The target is an acylphosphatase from Rhodospirillales, and the binder is an antibody Fv, numbered sequentially along each chain. All structures and binding effects described here come from computation, and none has been measured.

Target sequence: MTVLERTTYRVRVTGRVQGVCFRDWTKNQACRLQISGWVRNRRDGSVEALISGSPEKIQEMLNVFEVGPSAANVTSIRLKSCGPPLDRGFKQLVTA

Starting design: VH: QVQLQQSGPGLVKPSGTLSLTCAVSGADDEYRFYDSWVRQSPGRGLEWIGGILRGENTAYSPSLKSRVTMSVDQPKNQFSLHLTSVTAADTAVYYCARKTIGAEYWGQGTLVTVSS VL: DIQLTQSPSSLSVSVGDRVTITCRASQAINDFLAWYQQKPGKAPKLLLYAVDLLASGVPSRFSGSGSGTDFTLTISSLQPEDFATYYCQHYNYLSFFGGGTKVEIK

Predicted starting complex, target first:
């Protein structure tokens, strides 16, 4: 019996990433890629996300984060491995 | 500045194991990075062997995955390639690379010859 | 598996020429398409990623376009340092390279 592999990262995206519909765009990408987790703005101007899904879908998600929505300018991405989200689906959280 | 330095033997006997190591210096390990091995031969051009996302998630070329492993020594900021059961078809220049946003850094290349 | 077919396999050109190289994928791919330049005895150098984004330090005479199965690298006015072999790459969980295009002096 095979257990499906899942990969979960805490992600911090830096650059011109707030005020450019980044969170809505992220939710749309996560839904398309069947990724669970959340996204929120941070007071330091970055965007933070938790992304959980198959290794292939996570790689694709990170590839799209490298570009962002058309109005964004992504300059760095930081990753930290972590446990999966408690809830299914993908949510937008309040600014922290 | 980020630099990749390759090491490992350039001559391997048939049926043996090819082993190479790539040492990364000058990098900030908190950022997203993707480490890979690529080889190049006159008859086959550039061929991706495999990659590791931030030292954790690996993927291997379907044509090589039964014979290849990659490993990471995070304290030394090194990653390695092991290719088993080699034949003359594995003779190539082997490169390591690290990708970040908008940049990619390459090792110097190592010619590995499979010969008795 | 995705196969990338580059054309032409080689071309002879002069300094100042506009150069166009194509890369065709065996099936539709996302915009995870990169271009590399390689000179003899050297490692490949990333030129473009995500179809049309310039890598750090790459001159603006290099540009990329395309979608789906057809992608193009353009050099608007060839310089002496641009004689090299060029490769396309589709990158995702797995990665694949094209066969290369050699750009040489006429």

The Fv sits across a target helix, running from P55 to V67, and the strands beside it. VL covers the helix, mainly through F32, Y91, N92 and Y93. VH takes the strands: CDR-H1 lies along target S76 to L79, CDR-H2 reaches target Y9 and S81, and CDR-H3 fits between target E66 and I77. The starting design is the first lead.

## Variant 1: VL F32L and A50L

VL F32 packs against target E60, N63 and V64, while VL A50 grazes target V67. One would expect the double leucine variant to bind far more weakly than the current lead. No reliable pose emerges. Losing the broad aromatic face on the helix or crowding position 50 could each be responsible.

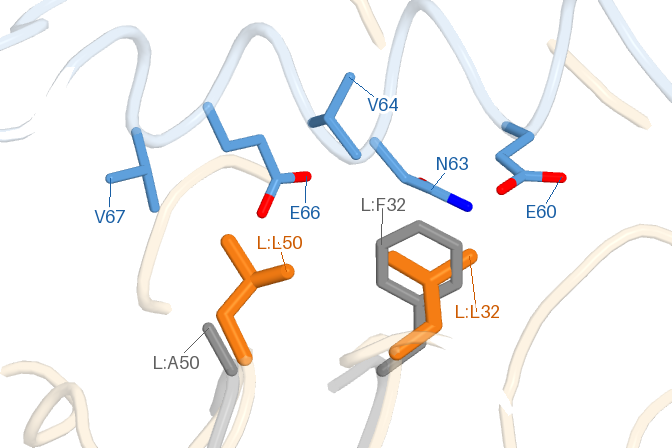
VL F32L and A50L near target E60, N63, V64, E66 and V67, with old side chains gray, new ones orange and target residues blue. Dashes in these pictures mark polar contacts in a single prediction; the discussion ignores those that don't recur across predictions.

## Variant 2: VH Y31L and N57D

VH Y31 rests on target S76 and R78 and hydrogen-bonds to R78; VH N57 hydrogen-bonds to target Y9. With Y31L and N57D, the binder is expected to bind much less tightly. It has no dependable placement, and the pairing hides what each mutation contributes.

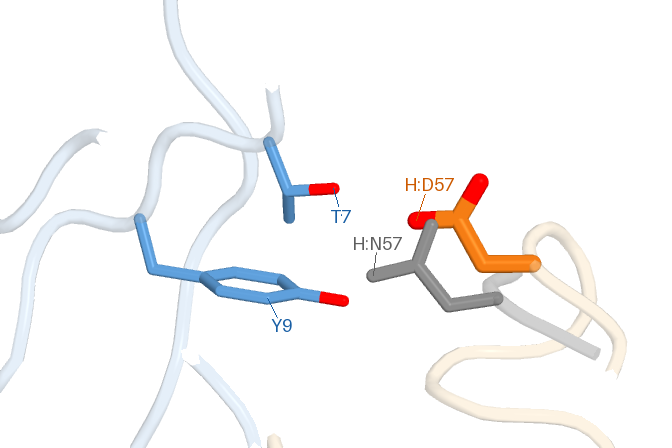
VH N57D, overlaid on the earlier pose, near target T7 and Y9.

## Variant 3: VH Y31L

Here leucine alone replaces the tyrosine lying on target S76 and R78. Predicted binding suffers badly, again without a trustworthy pose. Y31L is therefore enough to account for the previous result, leaving N57D unresolved. In this background, leucine apparently cannot stand in for the tyrosine.

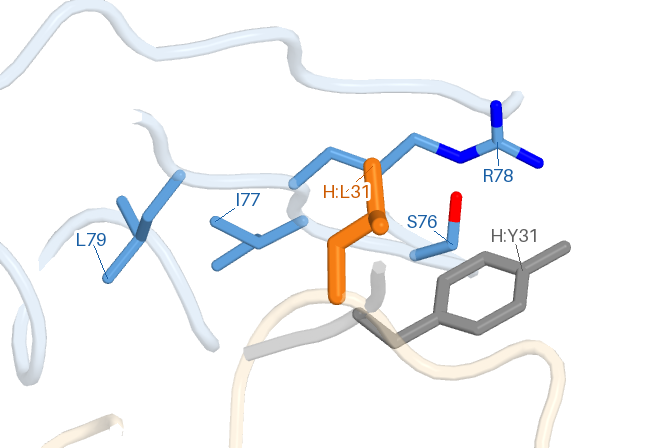
VH Y31L, overlaid on the earlier pose, near target S76, I77, R78 and L79.

## Variant 4: VH I101L

VH I101, in CDR-H3, packs against target E66, S76 and I77. Once it becomes leucine, binding is expected to increase relative to the current lead. L101 keeps E66 and S76 and trades I77 for V74 and T75, while VH E56 loses its hydrogen bond to target Y9. Branching farther from the backbone probably lets the side chain lie better along this strand. I101L is carried forward.

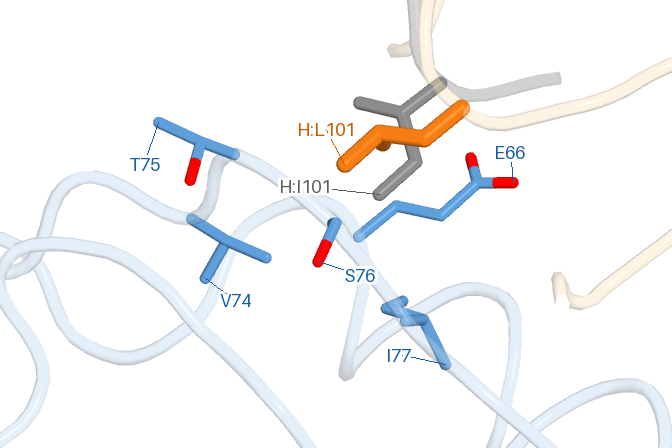
VH I101L beside target E66, V74, T75, S76 and I77.

## Variant 5: VH K99R and VL L53R

VH K99 only brushes target E66, and VL L53 only brushes target V67. Together, the arginines are predicted to stabilize the complex. VL R53 packs on V67, whereas VH R99 makes no consistent target contact. Elsewhere, VH R54 gains packing on target Y9 and VH E56 recovers its bond to that residue. The longer reach of R53, near acidic target E66, may help, but neither mutation is isolated. Both join the lead.

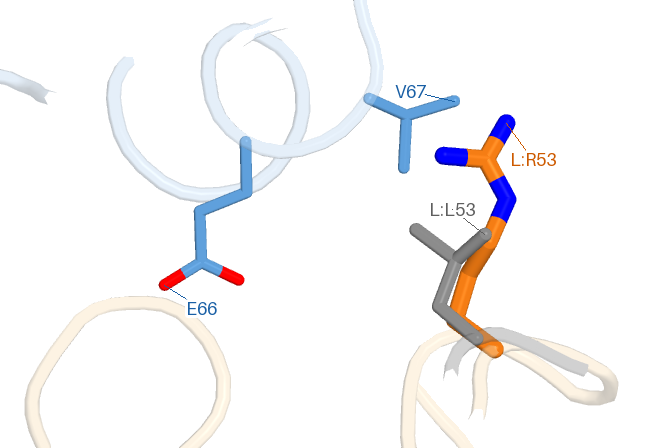
VL L53R beside target E66 and V67.

## Variant 6: VH E56V

VH E56 hydrogen-bonds to target Y9 and S81. One would expect the valine variant to bind more weakly than the current lead. V56 packs on target Y9 and I58, and its surroundings shift: VH L53 moves from target L62 to Q59, VH G55 and N57 gain hydrogen bonds, and VH Y34 and R54 lose packing. This rearrangement may cost more than the new contacts return. The lead stands.

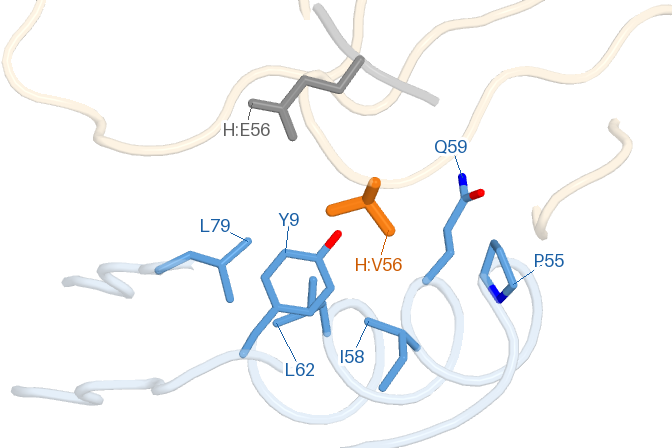
VH E56V, with the old binder overlaid on the new pose, near target Y9, P55, I58, Q59, L62 and L79.

## Variant 7: VH Y31D

In the current lead, VH Y31 packs on and hydrogen-bonds to target R78. With Y31D, the binder is expected to bind about as tightly. The aspartate forms a salt bridge with R78, so charge pairing plausibly substitutes for the ring. The lead keeps its tyrosine.

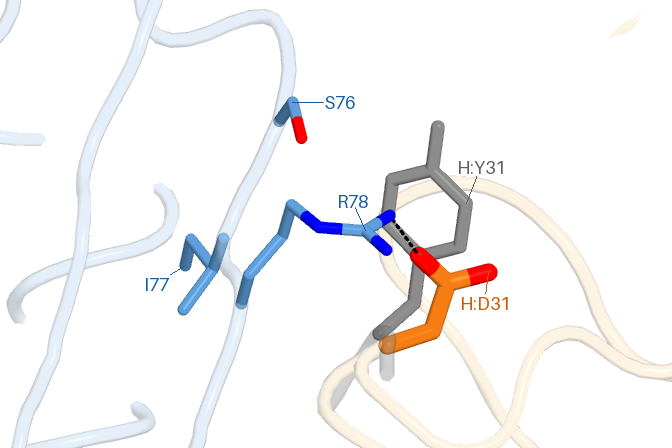
VH Y31D beside target S76, I77 and R78.

## Variant 8: VH E56S

Serine replaces the glutamate that bonds to target Y9 and S81. Predicted binding is essentially unaffected, and the lead is unchanged. S56 hardly reaches Y9, suggesting that the glutamate's bonds are worth little and that their loss alone does not explain the valine result.

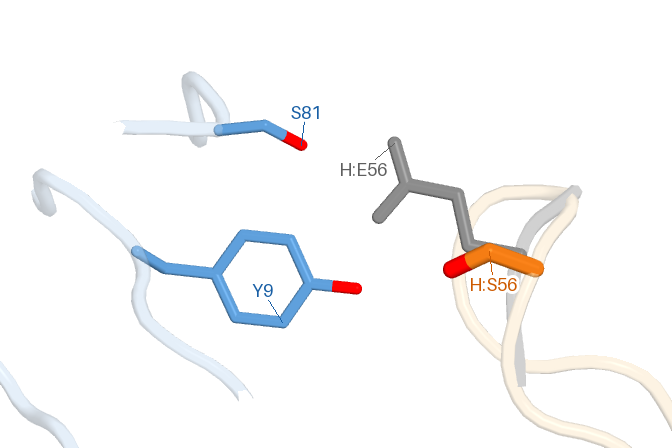
VH E56S beside target Y9 and S81.

## Variant 9: VH R54K and E56I

VH R54 packs on target Y9 and L79 and bonds to the L79 backbone; VH E56 bonds to target Y9 and S81. With both replaced, binding is expected to stay roughly level. K54 reproduces the arginine's contacts, I56 just skims Y9 and S81, and the VH L53 backbone gains a bond to Y9. A branched hydrophobic residue thus seems tolerable at 56, at least beside K54. Neither mutation is retained.

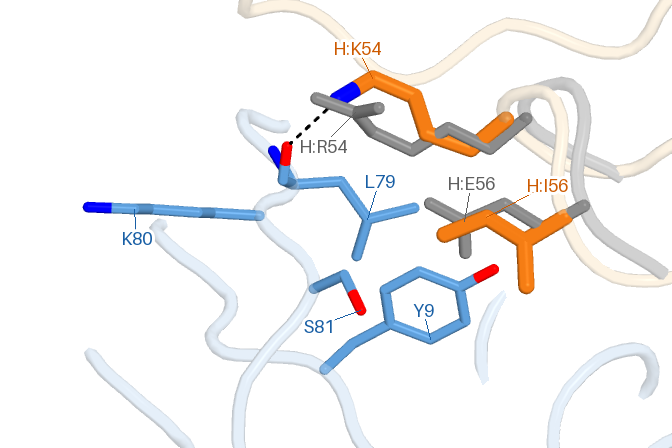
VH R54K and E56I near target Y9, L79, K80 and S81.

## Variant 10: VH E30Q

VH E30 forms a salt bridge with target R78 and a backbone-to-backbone hydrogen bond with target L79. E30Q is predicted to leave the complex about as stable, and is not adopted. The backbone bond survives, while the salt bridge and the packing of VH R54 on target Y9 go. An exposed ion pair like this may add little, because it competes with water.

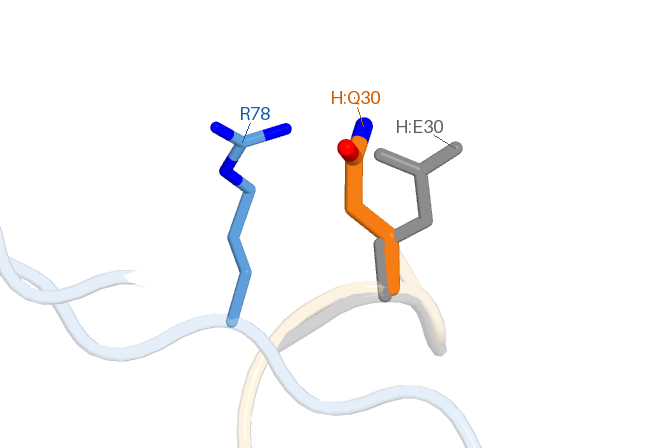
VH E30Q beside target R78.

## Variant 11: VH Y31Q

Glutamine replaces the tyrosine that packs on and bonds to target R78. One would expect this variant to bind about as tightly as the current lead, which stays in place. Q31 has only marginal contact with target I77 and R78, and VH L53 gains packing on target Q59. This background appears to depend little on the ring.

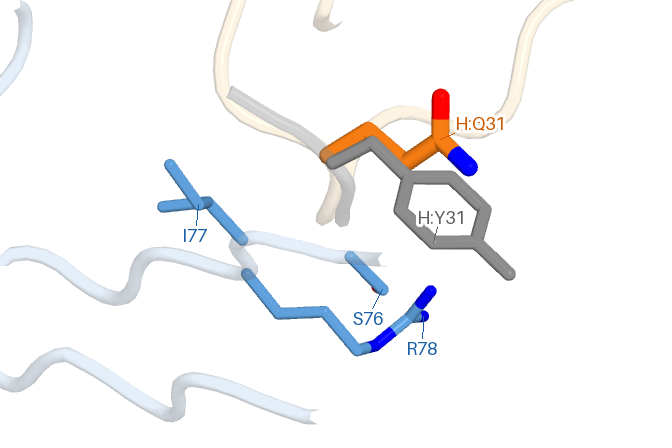
VH Y31Q beside target S76, I77 and R78.

## Variant 12: VH Y31L, Y34I and R54N

VH Y31 engages target R78, VH Y34 packs on target Q59, and VH R54 contacts target Y9 and L79. With all three mutations, the binder is expected to bind more tightly, and this becomes the lead. L31 packs on R78, I34 scarcely touches Q59, and N54 keeps only the packing on L79. VH R32 gains packing on target L62 and VL N92 bonds to target N63, while VH E56 loses target S81.

Smaller side chains may let the Fv settle better against the helix, though no single mutation can be credited. Y31L was predicted to be very damaging in the starting design, so its effect evidently depends on the surrounding sequence.

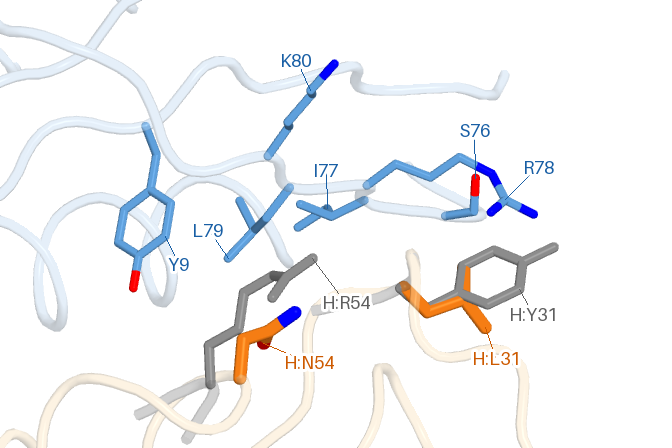
VH Y31L and R54N near target Y9, S76, I77, R78, L79 and K80.

## Variant 13: VH R32T and VL R53L

VH R32 packs on target L62, I77 and L79, hydrogen-bonds to N63, forms a salt bridge with E66 and pairs its backbone with I77. VL R53 packs on target V67. Predicted binding suffers severely with threonine and leucine in their places, and no credible pose remains. Earlier leads docked with leucine at VL 53, so R32T is the likelier cause: threonine is too short to span strand and helix. Both arginines stay.

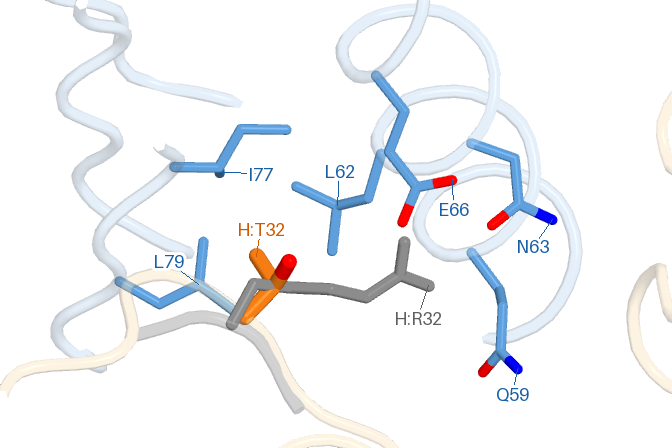
VH R32T, overlaid on the earlier pose, near target Q59, L62, N63, E66, I77 and L79.

## Variant 14: VH L53I and VL Y91F

VH L53 packs on target Y9 and L62, and VL Y91 on target N63. Once both are mutated, binding is expected to decrease, so the lead holds. I53 packs on target Q59 instead, and F91 makes a backbone hydrogen bond to N63. VH R32 gains bonds to target Q59 and the L62 backbone, and VH E56 regains target S81. These polar contacts may not repay the lost hydrophobic packing, although Y91F could also contribute.

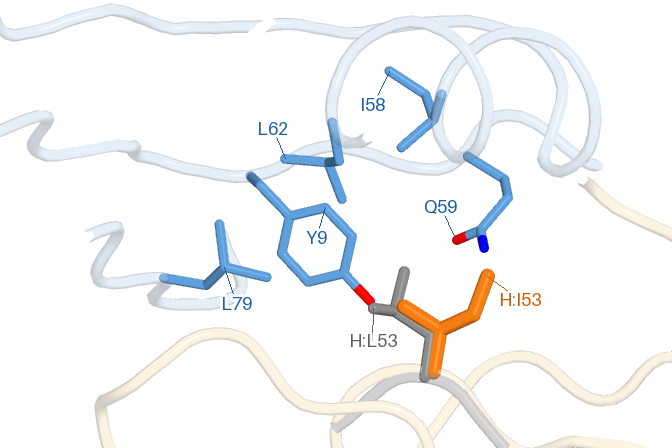
VH L53I near target Y9, I58, Q59, L62 and L79.

## Variant 15: VH E30N and VL Y49F

VH E30 pairs with target R78 and the L79 backbone, while framework residue VL Y49 sits at the fringe of target E66. The pair is predicted to leave stability about the same, and is not kept. N30 retains only the backbone bond, F49 remains peripheral, and VH N57 loses packing on target T7. As with E30Q, the charge at 30 looks dispensable.

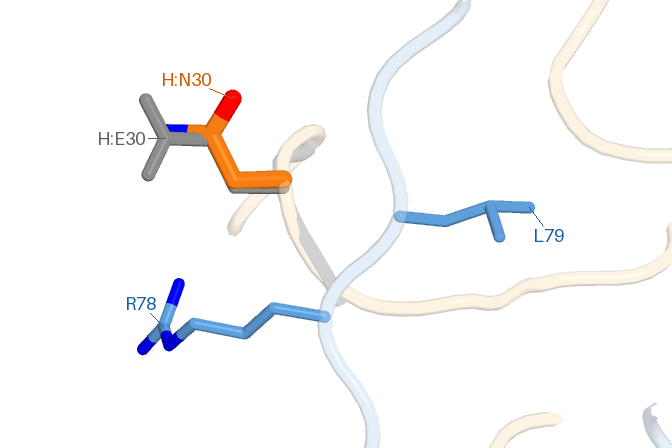
VH E30N beside target R78 and L79.

## Variant 16: VH D28E and VL R53D

VH D28 forms a salt bridge with target R78, and VL R53 lies on target V67. One would expect this variant to bind far more weakly than the current lead, which is retained. The pose is too uncertain to interpret. Aspartate at VL 53 might be repelled by nearby target E66 and would cover V67 poorly, but the longer acid at VH 28 cannot be cleared.

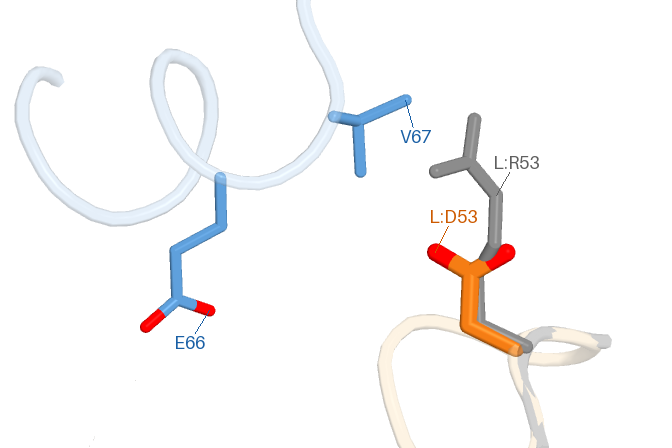
VL R53D, overlaid on the earlier pose, near target E66 and V67.

## Variant 17: VH E56S and N57V

VH E56 bonds to target Y9, and VH N57 both bonds to and packs on target T7. With E56S and N57V, the binder is expected to bind about as tightly, leaving the lead unchanged. S56 preserves the Y9 bond, and V57 packs on target T7 and P55. VH L53 and VL Y93 gain packing on target Q59, while VL N92 loses its backbone bond there. Packing seems to offset the lost polar contacts.

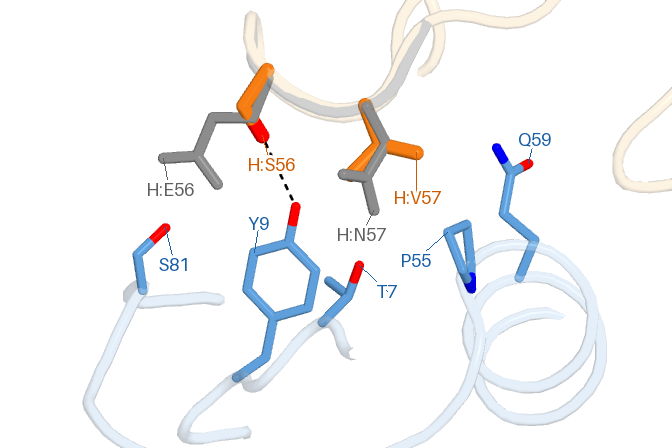
VH E56S and N57V near target T7, Y9, P55, Q59 and S81.

## Variant 18: VH R32N and VL R53M

VH R32 links target L62, N63 and E66 on the helix to I77 and L79 on the strand, and VL R53 covers target V67. Predicted binding suffers heavily with asparagine and methionine, and no pose can be trusted. Methionine could plausibly still cover V67, whereas asparagine lacks the reach and charge of R32. Suspicion again falls on VH 32, though it is never mutated alone. Neither mutation is kept.

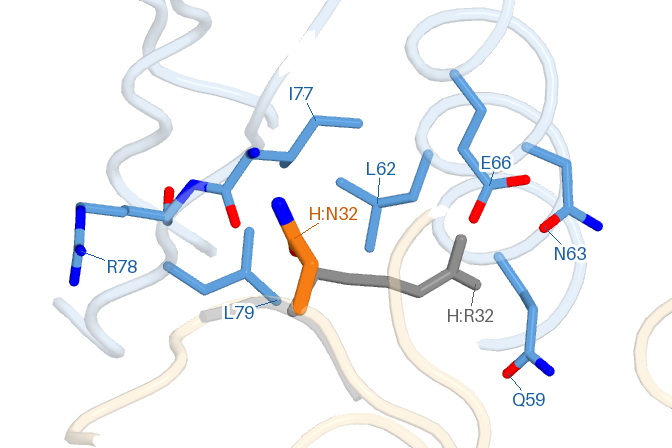
VH R32N, overlaid on the earlier pose, near target Q59, L62, N63, E66, I77, R78 and L79.

## The resulting design

The best design is variant 12, carrying VH Y31L, Y34I, R54N, K99R and I101L with VL L53R. It is predicted to bind far better than the starting design, with a confidently modelled interface.

Final design: VH: QVQLQQSGPGLVKPSGTLSLTCAVSGADDELRFIDSWVRQSPGRGLEWIGGILNGENTAYSPSLKSRVTMSVDQPKNQFSLHLTSVTAADTAVYYCARRTLGAEYWGQGTLVTVSS VL: DIQLTQSPSSLSVSVGDRVTITCRASQAINDFLAWYQQKPGKAPKLLLYAVDRLASGVPSRFSGSGSGTDFTLTISSLQPEDFATYYCQHYNYLSFFGGGTKVEIK

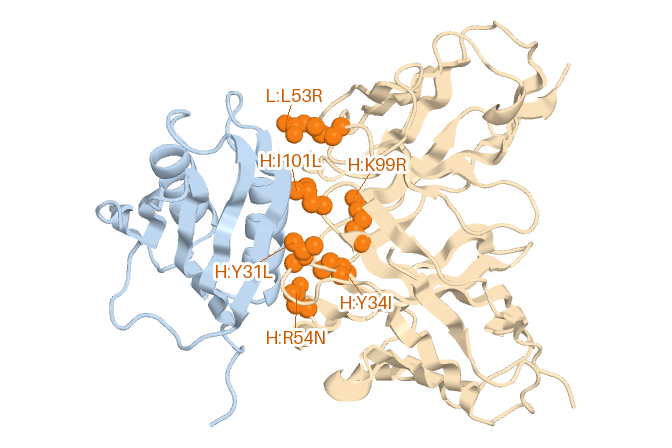
The whole final complex, with the target pale blue, the binder pale orange and side chains that differ from the start as orange spheres.

The predictions favor a binder that grips helix and strands together. At the center, they favor the long, positive side chain of VH R32, which packs on target L62, I77 and L79 while reaching N63 and E66. Leucine at VH 101, against target E66 and V74 to S76, is the only improvement traced to a single mutation. Leucine at VH 53, on target Y9 and L62, also looks worth keeping. Along the helix, the favored design has aromatics at VL 32, 91 and 93, asparagine at VL 92 bonding to target Q59 and N63, and arginine at VL 53 over target V67.

The edges allow more freedom. VH 30 can lose its charge if it keeps its backbone bond to target L79, and VH 54, 56 and 57 accept several side chains. VH 31, against target R78, tolerates varied chemistry in later leads but needs checking in each new background.

The predictions argue against valine at VH 56 and, on evidence from paired mutations only, against shortening VH R32, isoleucine at VH 53, leucines at VL 32 and 50, and an acid at VL 53 near target E66.